# Nanobody mutations at a site on elongation factor P

The target was a protein from Sphingomonadales annotated as elongation factor P, possibly a single domain of it. Its site combined strands and loops, with hydrophobic side chains lying among polar and charged ones.

Target sequence: MPILVAAVCLAAPAPALSQSGAPLTTLPVGRYQCSLPGDAGGAAWVPIEELRFSIKNASRYLSPQGDGTYLMRGKELVFTRGPLKDQRFQRMGTSILRKIGVDGSLSRLRCVRTGPLQ

Starting nanobody: QVQLVESGGGSVQAGGSLRLSCAASGQTSSILSMGWFRQAPGKEREGVAALRRKDGTTYYADSVKGRFTVSLDNAKNTVYLQMNSLKPEDTALYYCAASYTSSDLLLSLEIWLYWGQGTQVTVSA

Predicted starting complex, target first:
Amino acid sequence: MPILVAAVCLAAPAPALSQSGAPLTTLPVGRYQCSLPGDAGGAAWVPIEELRFSIKNASRYLSPQGDGTYLMRGKELVFTRGPLKDQRFQRMGTSILRKIGVDGSLSRLRCVRTGPLQ
Amino acid sequence: QVQLVESGGGSVQAGGSLRLSCAASGQTSSILSMGWFRQAPGKEREGVAALRRKDGTTYYADSVKGRFTVSLDNAKNTVYLQMNSLKPEDTALYYCAASYTSSDLLLSLEIWLYWGQGTQVTVSA
């Protein structure tokens, strides 16, 4: 008797970039600067000057390109209005964010809190 | 919030030409760079050409230099990719992208914030 080997295609779970039912939270208020890793022999991180934003109260933000709103659910940040709309980041610690790329993977772009609002 | 819409894809025989267009709309005044990327089945998305808006500087992948030209119409917020001497290996889904940075990081996908849906280019032998 032939044995039917059902190929169980275990769909790898999508990266944990969105968690249904996770509580809504806020990102610490302050200024954030985004950077990429530097080349060998150079600085460890190279700031991308135009990619910065300030997190404000009431889930609002300000950037050089304008203001908007964000949503923080679990460890995923999504900008919901304004110049950064639809950009997604994963919170890696209290003040560190890594951009989630178009393919859903974590990218090398890191945004860190650099200080309080001014 | 920037929307990007590509057009101009299609099928062509090797040696032929195509011109892709990408119209940007929404909050376009803060866009400092626009570029073209492509992805063939089973391969990673790769940079093809980019243009820095401030000074018109252009960047090209080695595989397309001399054959492809990127240009920008600032009045229409539209970037173009003129593709000449097309080869079967140019077959891919072509994406337009926009960035708020003027960095020279053409091949770094991380700085490109807005993407179009893509337009297919197919080059037959």

The binder engaged mostly through its CDR3 loop, with further contacts from CDR1 and the framework. Residues are numbered sequentially along each chain, not by an antibody scheme. All structures were modeled and all changes in binding computed, with none tested by experiment. Each step mutated the running best, initially the starting nanobody, and mutations were carried forward only where stated.

## CDR3 and CDR1 across the site

The first step was L105M+L113S. In CDR3, Leu105 had rested on target Leu36, while Leu113 lay against target Gln87 and hydrogen-bonded to it through its backbone. Computed binding fell sharply. The variant could not be placed reliably on the target, so its contacts were unknown, though losing hydrophobic surface at both positions was a plausible cause.

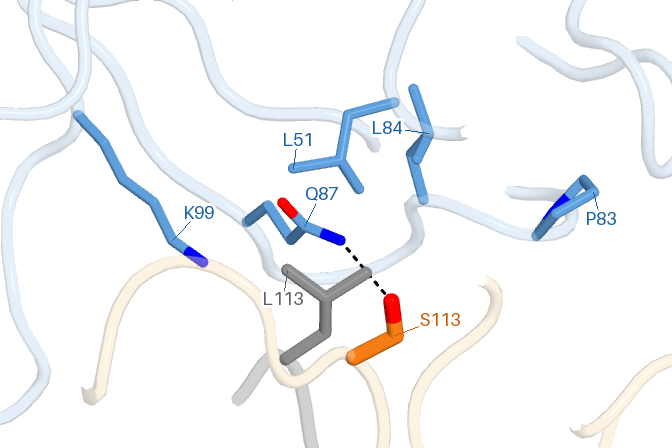
L113S near target Leu51, Leu84 and Gln87, with the old side chain in gray, the new one in orange and target residues in blue. In every panel, a dashed line is a polar contact in that particular model; a bond that most other predictions lack is treated as absent in the text.

Y100H+S108Y also changed CDR3. Tyr100 had contacted target Leu51, Gln65, Pro83 and Leu84 and hydrogen-bonded to the Pro83 backbone; Ser108 only grazed target Leu36 and Arg108. The pair was expected to hurt. His100 retained only Gln65, while Tyr108 settled against Leu36 and Arg108 and binder Leu105 lost its hold on Leu36. The smaller, more polar histidine probably covered the hydrophobic surface less well.

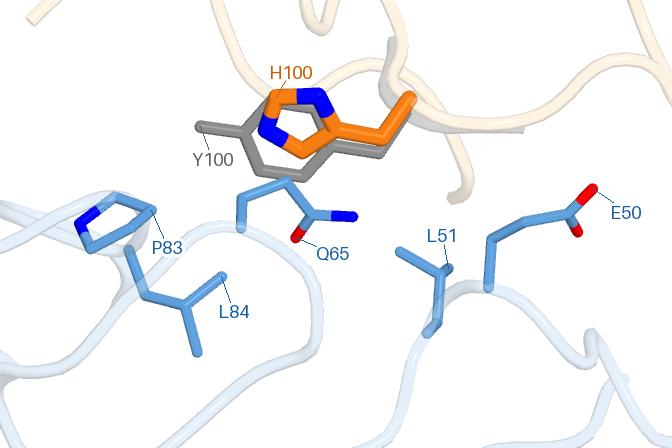
Y100H beside target Leu51, Gln65, Pro83 and Leu84.

In S30G+Y114G, glycine replaced CDR1 Ser30, which lay against target Gln65, and CDR3 Tyr114, which hydrogen-bonded to the backbone of target Pro83. Computed binding went down. Gly30 scarcely reached Gln65 and Gly114 made no lasting contact. Binder Tyr100 and Trp115 also came away from target Leu51 and Val102, respectively. Both the missing side chains and glycine's flexibility may have contributed.

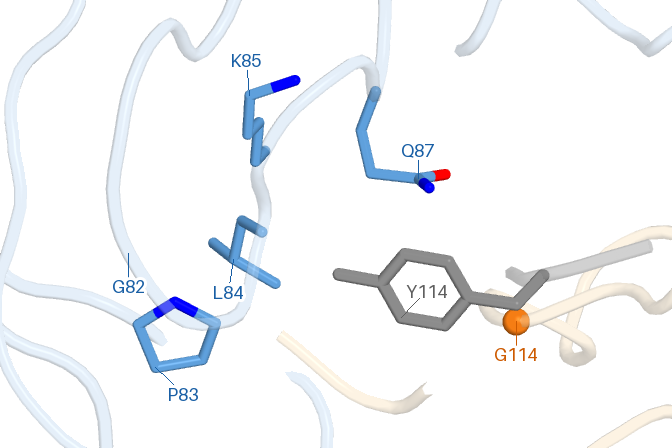
Y114G beside target Gly82, Pro83, Leu84 and Lys85.

## Around target Glu50 and Gln87

T101V+L113W altered binder Thr101, which touched target Ile48 and hydrogen-bonded to Glu50, and binder Leu113, the partner of target Gln87. Computed binding went up, and this became the running best. Val101 gave up the hydrogen bond but fitted against target Ile48, Glu50 and Leu51. Trp113 kept the backbone bond and spread across target Leu51, Leu84, Gln87, Phe89, Lys99 and Leu109. The backbone of binder Ser102 now bonded to Glu50, although binder Leu32, Tyr100 and Leu105 each lost some packing. Fuller burial of hydrophobic surface probably explained the gain, but neither mutation was tested alone.

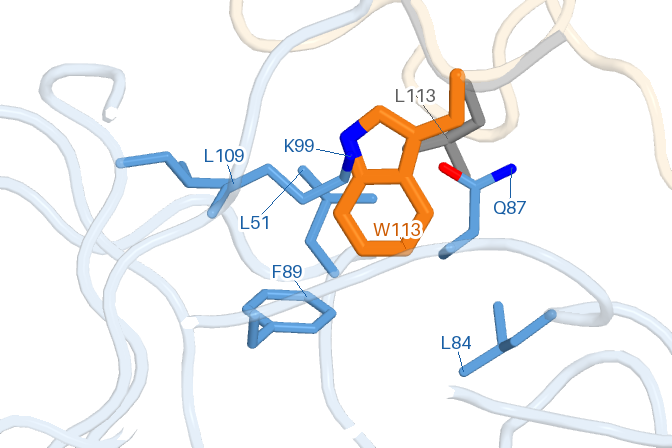
L113W among target Leu51, Leu84, Gln87, Phe89, Lys99 and Leu109.

Next came L32I+Y114T. CDR1 Leu32 by now only brushed target Glu50, while Tyr114 still bonded to the target's Pro83 backbone. This step was expected to hurt badly. Neither new residue held a contact, and gains by binder Ser102 and Ile111 did not compensate. Threonine has a hydroxyl, but was presumably too short to place it where tyrosine had.

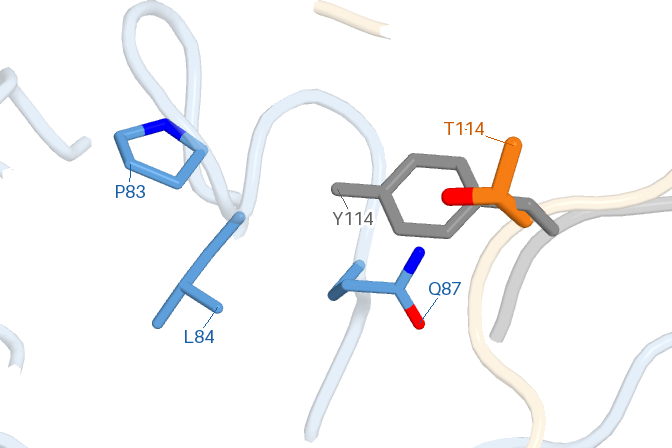
Y114T near target Pro83, Leu84 and Gln87.

S102D+W113I replaced Ser102, with its backbone bond to target Glu50, and the broadly engaged Trp113. Computed binding held about level, and the running best stood. Asp102 preserved the backbone bond, which needs no particular side chain. Ile113 covered only target Leu51 and Gln87, still bonding to the latter. Meanwhile the backbones of binder Glu110 and Trp112 bonded to target Lys99, and Glu110 reached target Leu109, perhaps offsetting the lost ring.

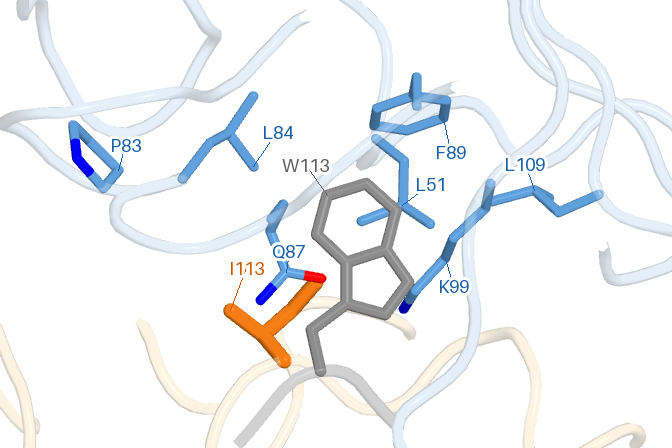
W113I among target Leu51, Gln87, Phe89, Lys99 and Leu109.

## The Gln65 side of the target

S30R+L105G changed Ser30, against target Gln65, and Leu105, now only skimming target Leu36 and Ile48. The predicted effect was neutral. Arg30 kept the Gln65 contact and hydrogen-bonded to the backbone of target Pro64, Gly105 had no steady partner, and binder Glu110 gained target Ser107 and Leu109. The added contacts brought no net benefit, possibly because a more flexible CDR3 offset them.

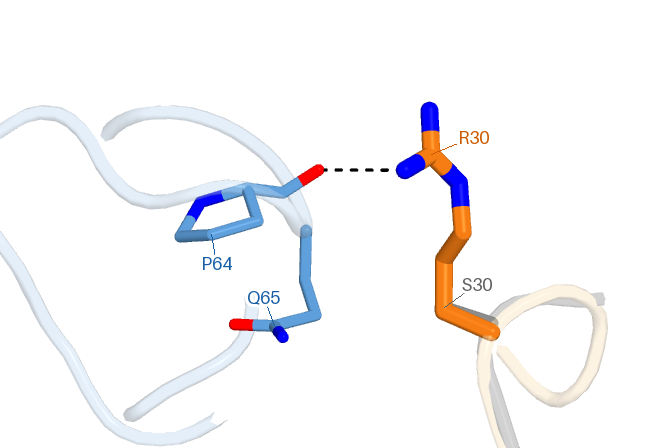
S30R beside target Pro64 and Gln65.

Y100L was made alone. In the running best, Tyr100 lay on target Gln65 and Pro83 and bonded to the Pro83 backbone, but no longer reached Leu51. The mutation was expected to help and was carried forward. Leu100 sat against target Leu51 and Gln65, leaving Pro83. A nonpolar fit against Leu51 was apparently worth more here than tyrosine's hydrogen bond.

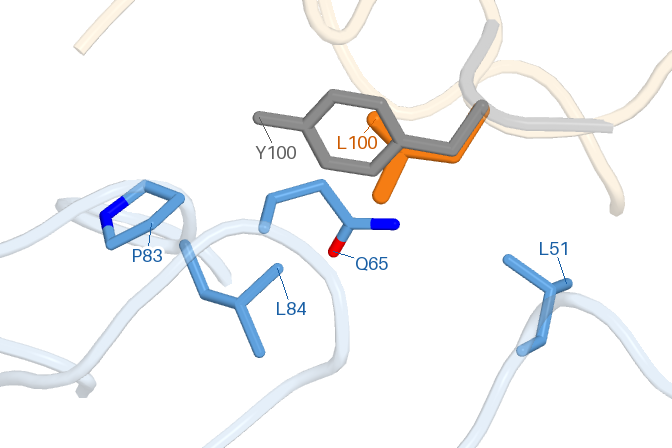
Y100L with target Leu51, Gln65, Pro83 and Leu84.

Q27Y+L100N exchanged that leucine, on target Leu51 and Gln65, along with CDR1 Gln27, which lightly touched target Gly82 and Pro83. Computed binding dropped steeply. Tyr27 merely grazed Gln65, and Asn100 made only faint contact with target Glu50 and Gln65. Asparagine is close to leucine in size, so its polarity was a likely problem, although Tyr27 may have shared the blame.

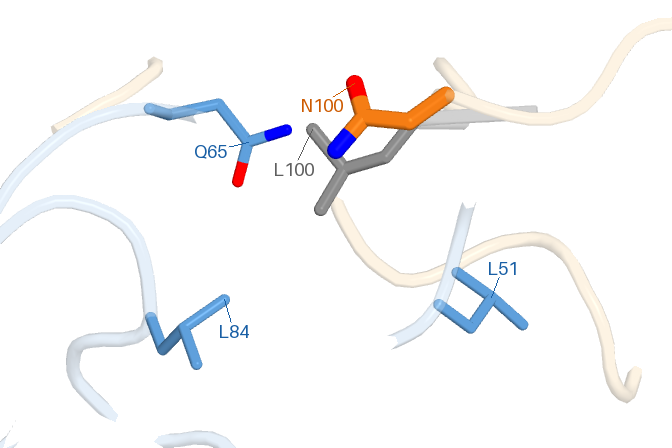
L100N near target Leu51, Gln65 and Leu84.

## CDR3 between target Glu50 and Arg108

In L100Y+S102E, the outgoing residues were Leu100, on target Leu51 and Gln65, and Ser102, backbone-bonded to target Glu50. The result was a large fall in computed binding. Tyr100 regained its bond to Pro83 but lost Leu51, and Glu102 put a negative charge close to Glu50. Repulsion probably added to the cost of restoring tyrosine. The shorter aspartate tried earlier had shown no such close approach.

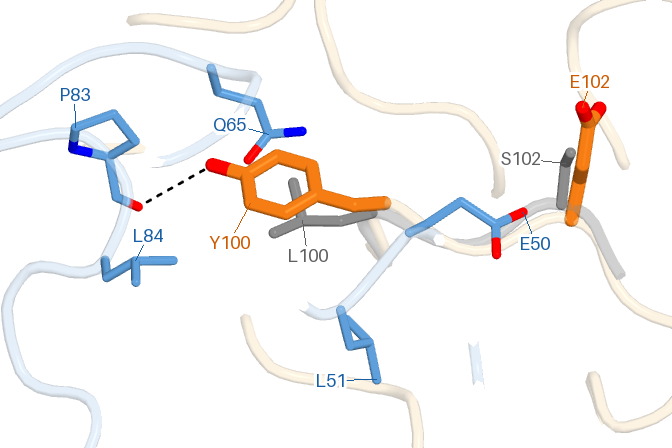
L100Y+S102E with target Glu50, Leu51, Gln65 and Pro83.

V101A+E110K altered Val101, against target Ile48, Glu50 and Leu51, and Glu110, which lay on target Leu36 and formed a salt bridge with target Arg108. Together they were expected to hurt severely. No dependable binding orientation emerged. Lysine would turn the attraction to Arg108 into repulsion and alanine would cover less surface, so either could have been responsible.

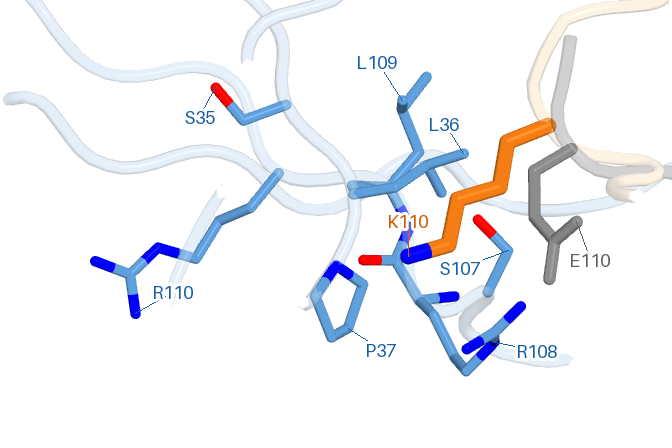
E110K laid onto the earlier design's pose, near target Leu36, Ser107, Arg108 and Arg110.

D104G+W112F involved CDR3 residues that had no persistent contact with the target. Computed binding rose, and both mutations joined the running best. Gly104 and Phe112 made no persistent contact either, so the contacts did not explain the gain. An effect on the loop's own shape was one possibility.

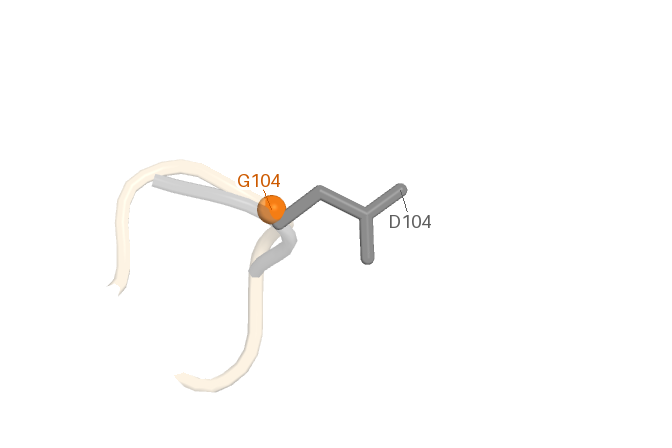
D104G, with no target residue close enough to be drawn.

S33A+S108R changed serines in CDR1 and CDR3, neither steadily touching the target. Computed binding was essentially unchanged. Ala33 stayed out of contact, while the binder's new Arg108 came near the target's own Arg108. Long, flexible side chains may have let water screen these like charges.

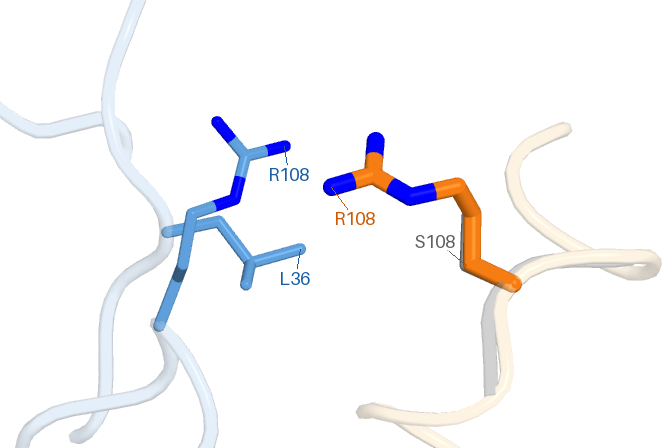
Binder S108R near target Leu36 and Arg108.

## Target Leu51 and the surrounding rim

L100P+Y114S replaced Leu100, on target Leu51 and Gln65, and Tyr114, bonded to the target's Pro83 backbone. Computed binding went far down. Pro100 only skimmed the surface and Ser114 held no contact. In CDR1, Ser30 left target Gln65, and Gln27 lost a hydrogen bond that it had by then formed to the Gln65 backbone. Proline may have distorted the loop, while serine probably lacked the reach for Pro83.

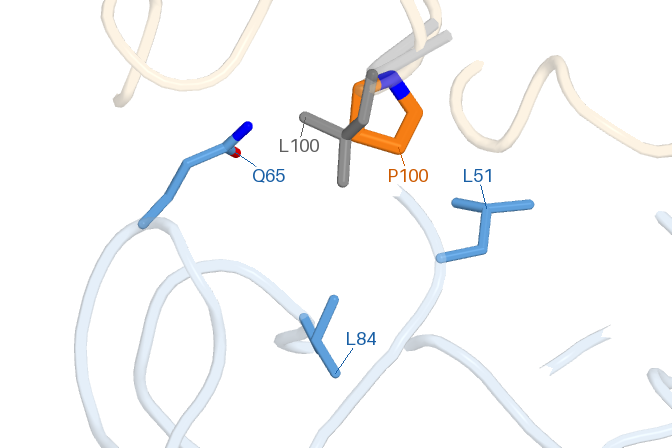
L100P near target Leu51, Gln65 and Leu84.

S108R was then tried alone, again replacing a serine with no stable partner. It was expected neither to help nor to hurt. The new arginine again approached target Arg108. Binder Ser102 gained a hydrogen bond to target Glu50 and Leu105 met target Ile48, while binder Gln27 lost its bond to Gln65. These shifts may have roughly cancelled.

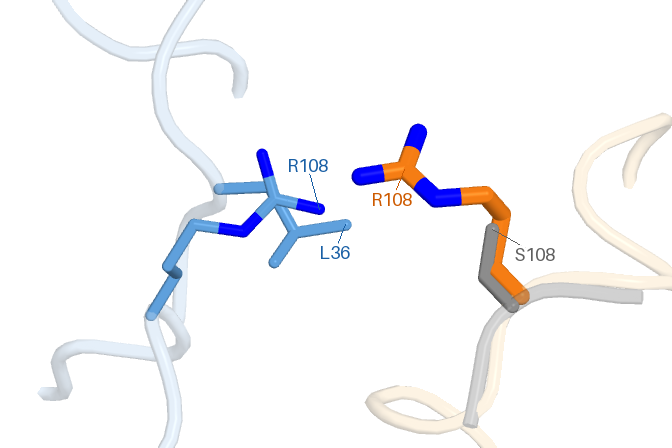
Binder S108R beside target Leu36 and Arg108.

L100Y+S103L changed Leu100, on target Leu51 and Gln65, and Ser103, which just reached target Glu50. Computed binding declined. Tyr100 contacted target Gln65 and Leu84 and bonded to the Pro83 backbone, but again missed Leu51, while Leu103 found no partner. This agreed with the earlier preference for leucine at position 100.

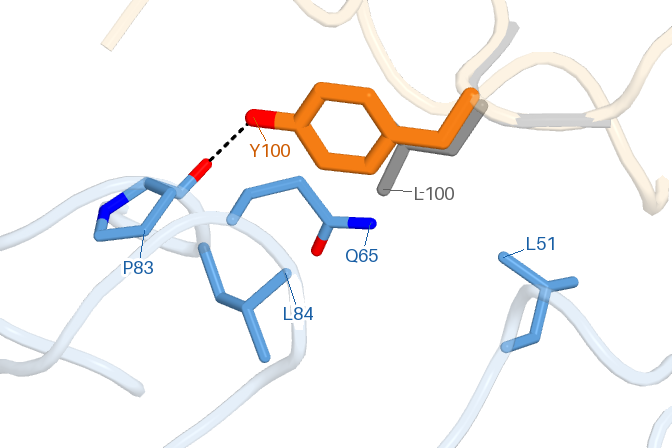
L100Y with target Leu51, Gln65, Pro83 and Leu84.

V101I+L105E replaced Val101, against target Ile48, Glu50 and Leu51, and Leu105, in glancing contact with target Leu36 and Ile48. A heavy loss of binding was predicted. Ile101 kept valine's partners, Glu105 made no steady contact, and binder Ser102 lost its backbone bond to Glu50. The bulkier isoleucine may have shifted the loop, or glutamate may have suited its nonpolar surroundings poorly; this step could not separate the two.

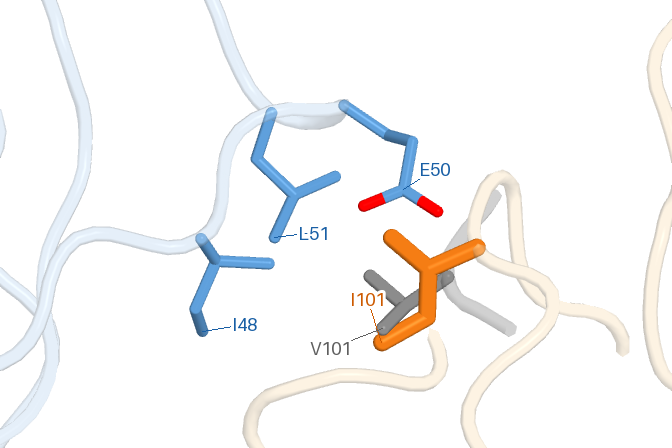
V101I against target Ile48, Glu50 and Leu51.

## The whole interface

The best design overall came from the D104G+W112F step and carried Y100L+T101V+D104G+W112F+L113W. Its computed binding was far above that of the starting nanobody, and its interface was predicted with confidence.

Final nanobody: QVQLVESGGGSVQAGGSLRLSCAASGQTSSILSMGWFRQAPGKEREGVAALRRKDGTTYYADSVKGRFTVSLDNAKNTVYLQMNSLKPEDTALYYCAASLVSSGLLLSLEIFWYWGQGTQVTVSA

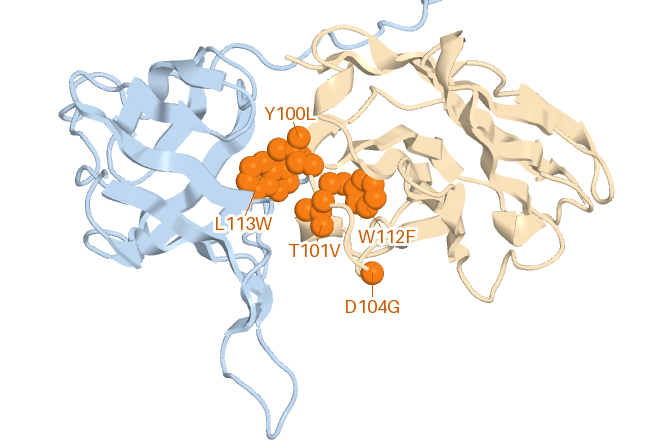
The final complex, with the target in pale blue, the binder in pale orange and side chains that differ from the start as orange spheres.

The predictions favored nonpolar CDR3 side chains converging on target Leu51: leucine at binder position 100, valine at 101 and tryptophan at 113, where isoleucine also served when paired with S102D. Only the benefit of Leu100 was isolated. Around this center, the favored design kept a backbone bond from position 102 to target Glu50, a salt bridge from Glu110 to target Arg108, and a hydrogen bond from Tyr114 to the target's Pro83 backbone. CDR1 Gln27 and Ser30 met target Gln65, while the unvaried framework residues Gln1 and Trp115 rested on target Lys85 and Val102. Gly104 and Phe112 were favored as a pair without steady contacts of their own.

The disfavored changes mostly came in pairs, so individual blame remained uncertain. With that limit, the predictions argued against polar residues, tyrosine or proline at binder position 100, alanine at 101, serine at 113 and short side chains at 114. They also argued against glutamate at 102, lysine at 110, and isoleucine at 101 combined with glutamate at 105.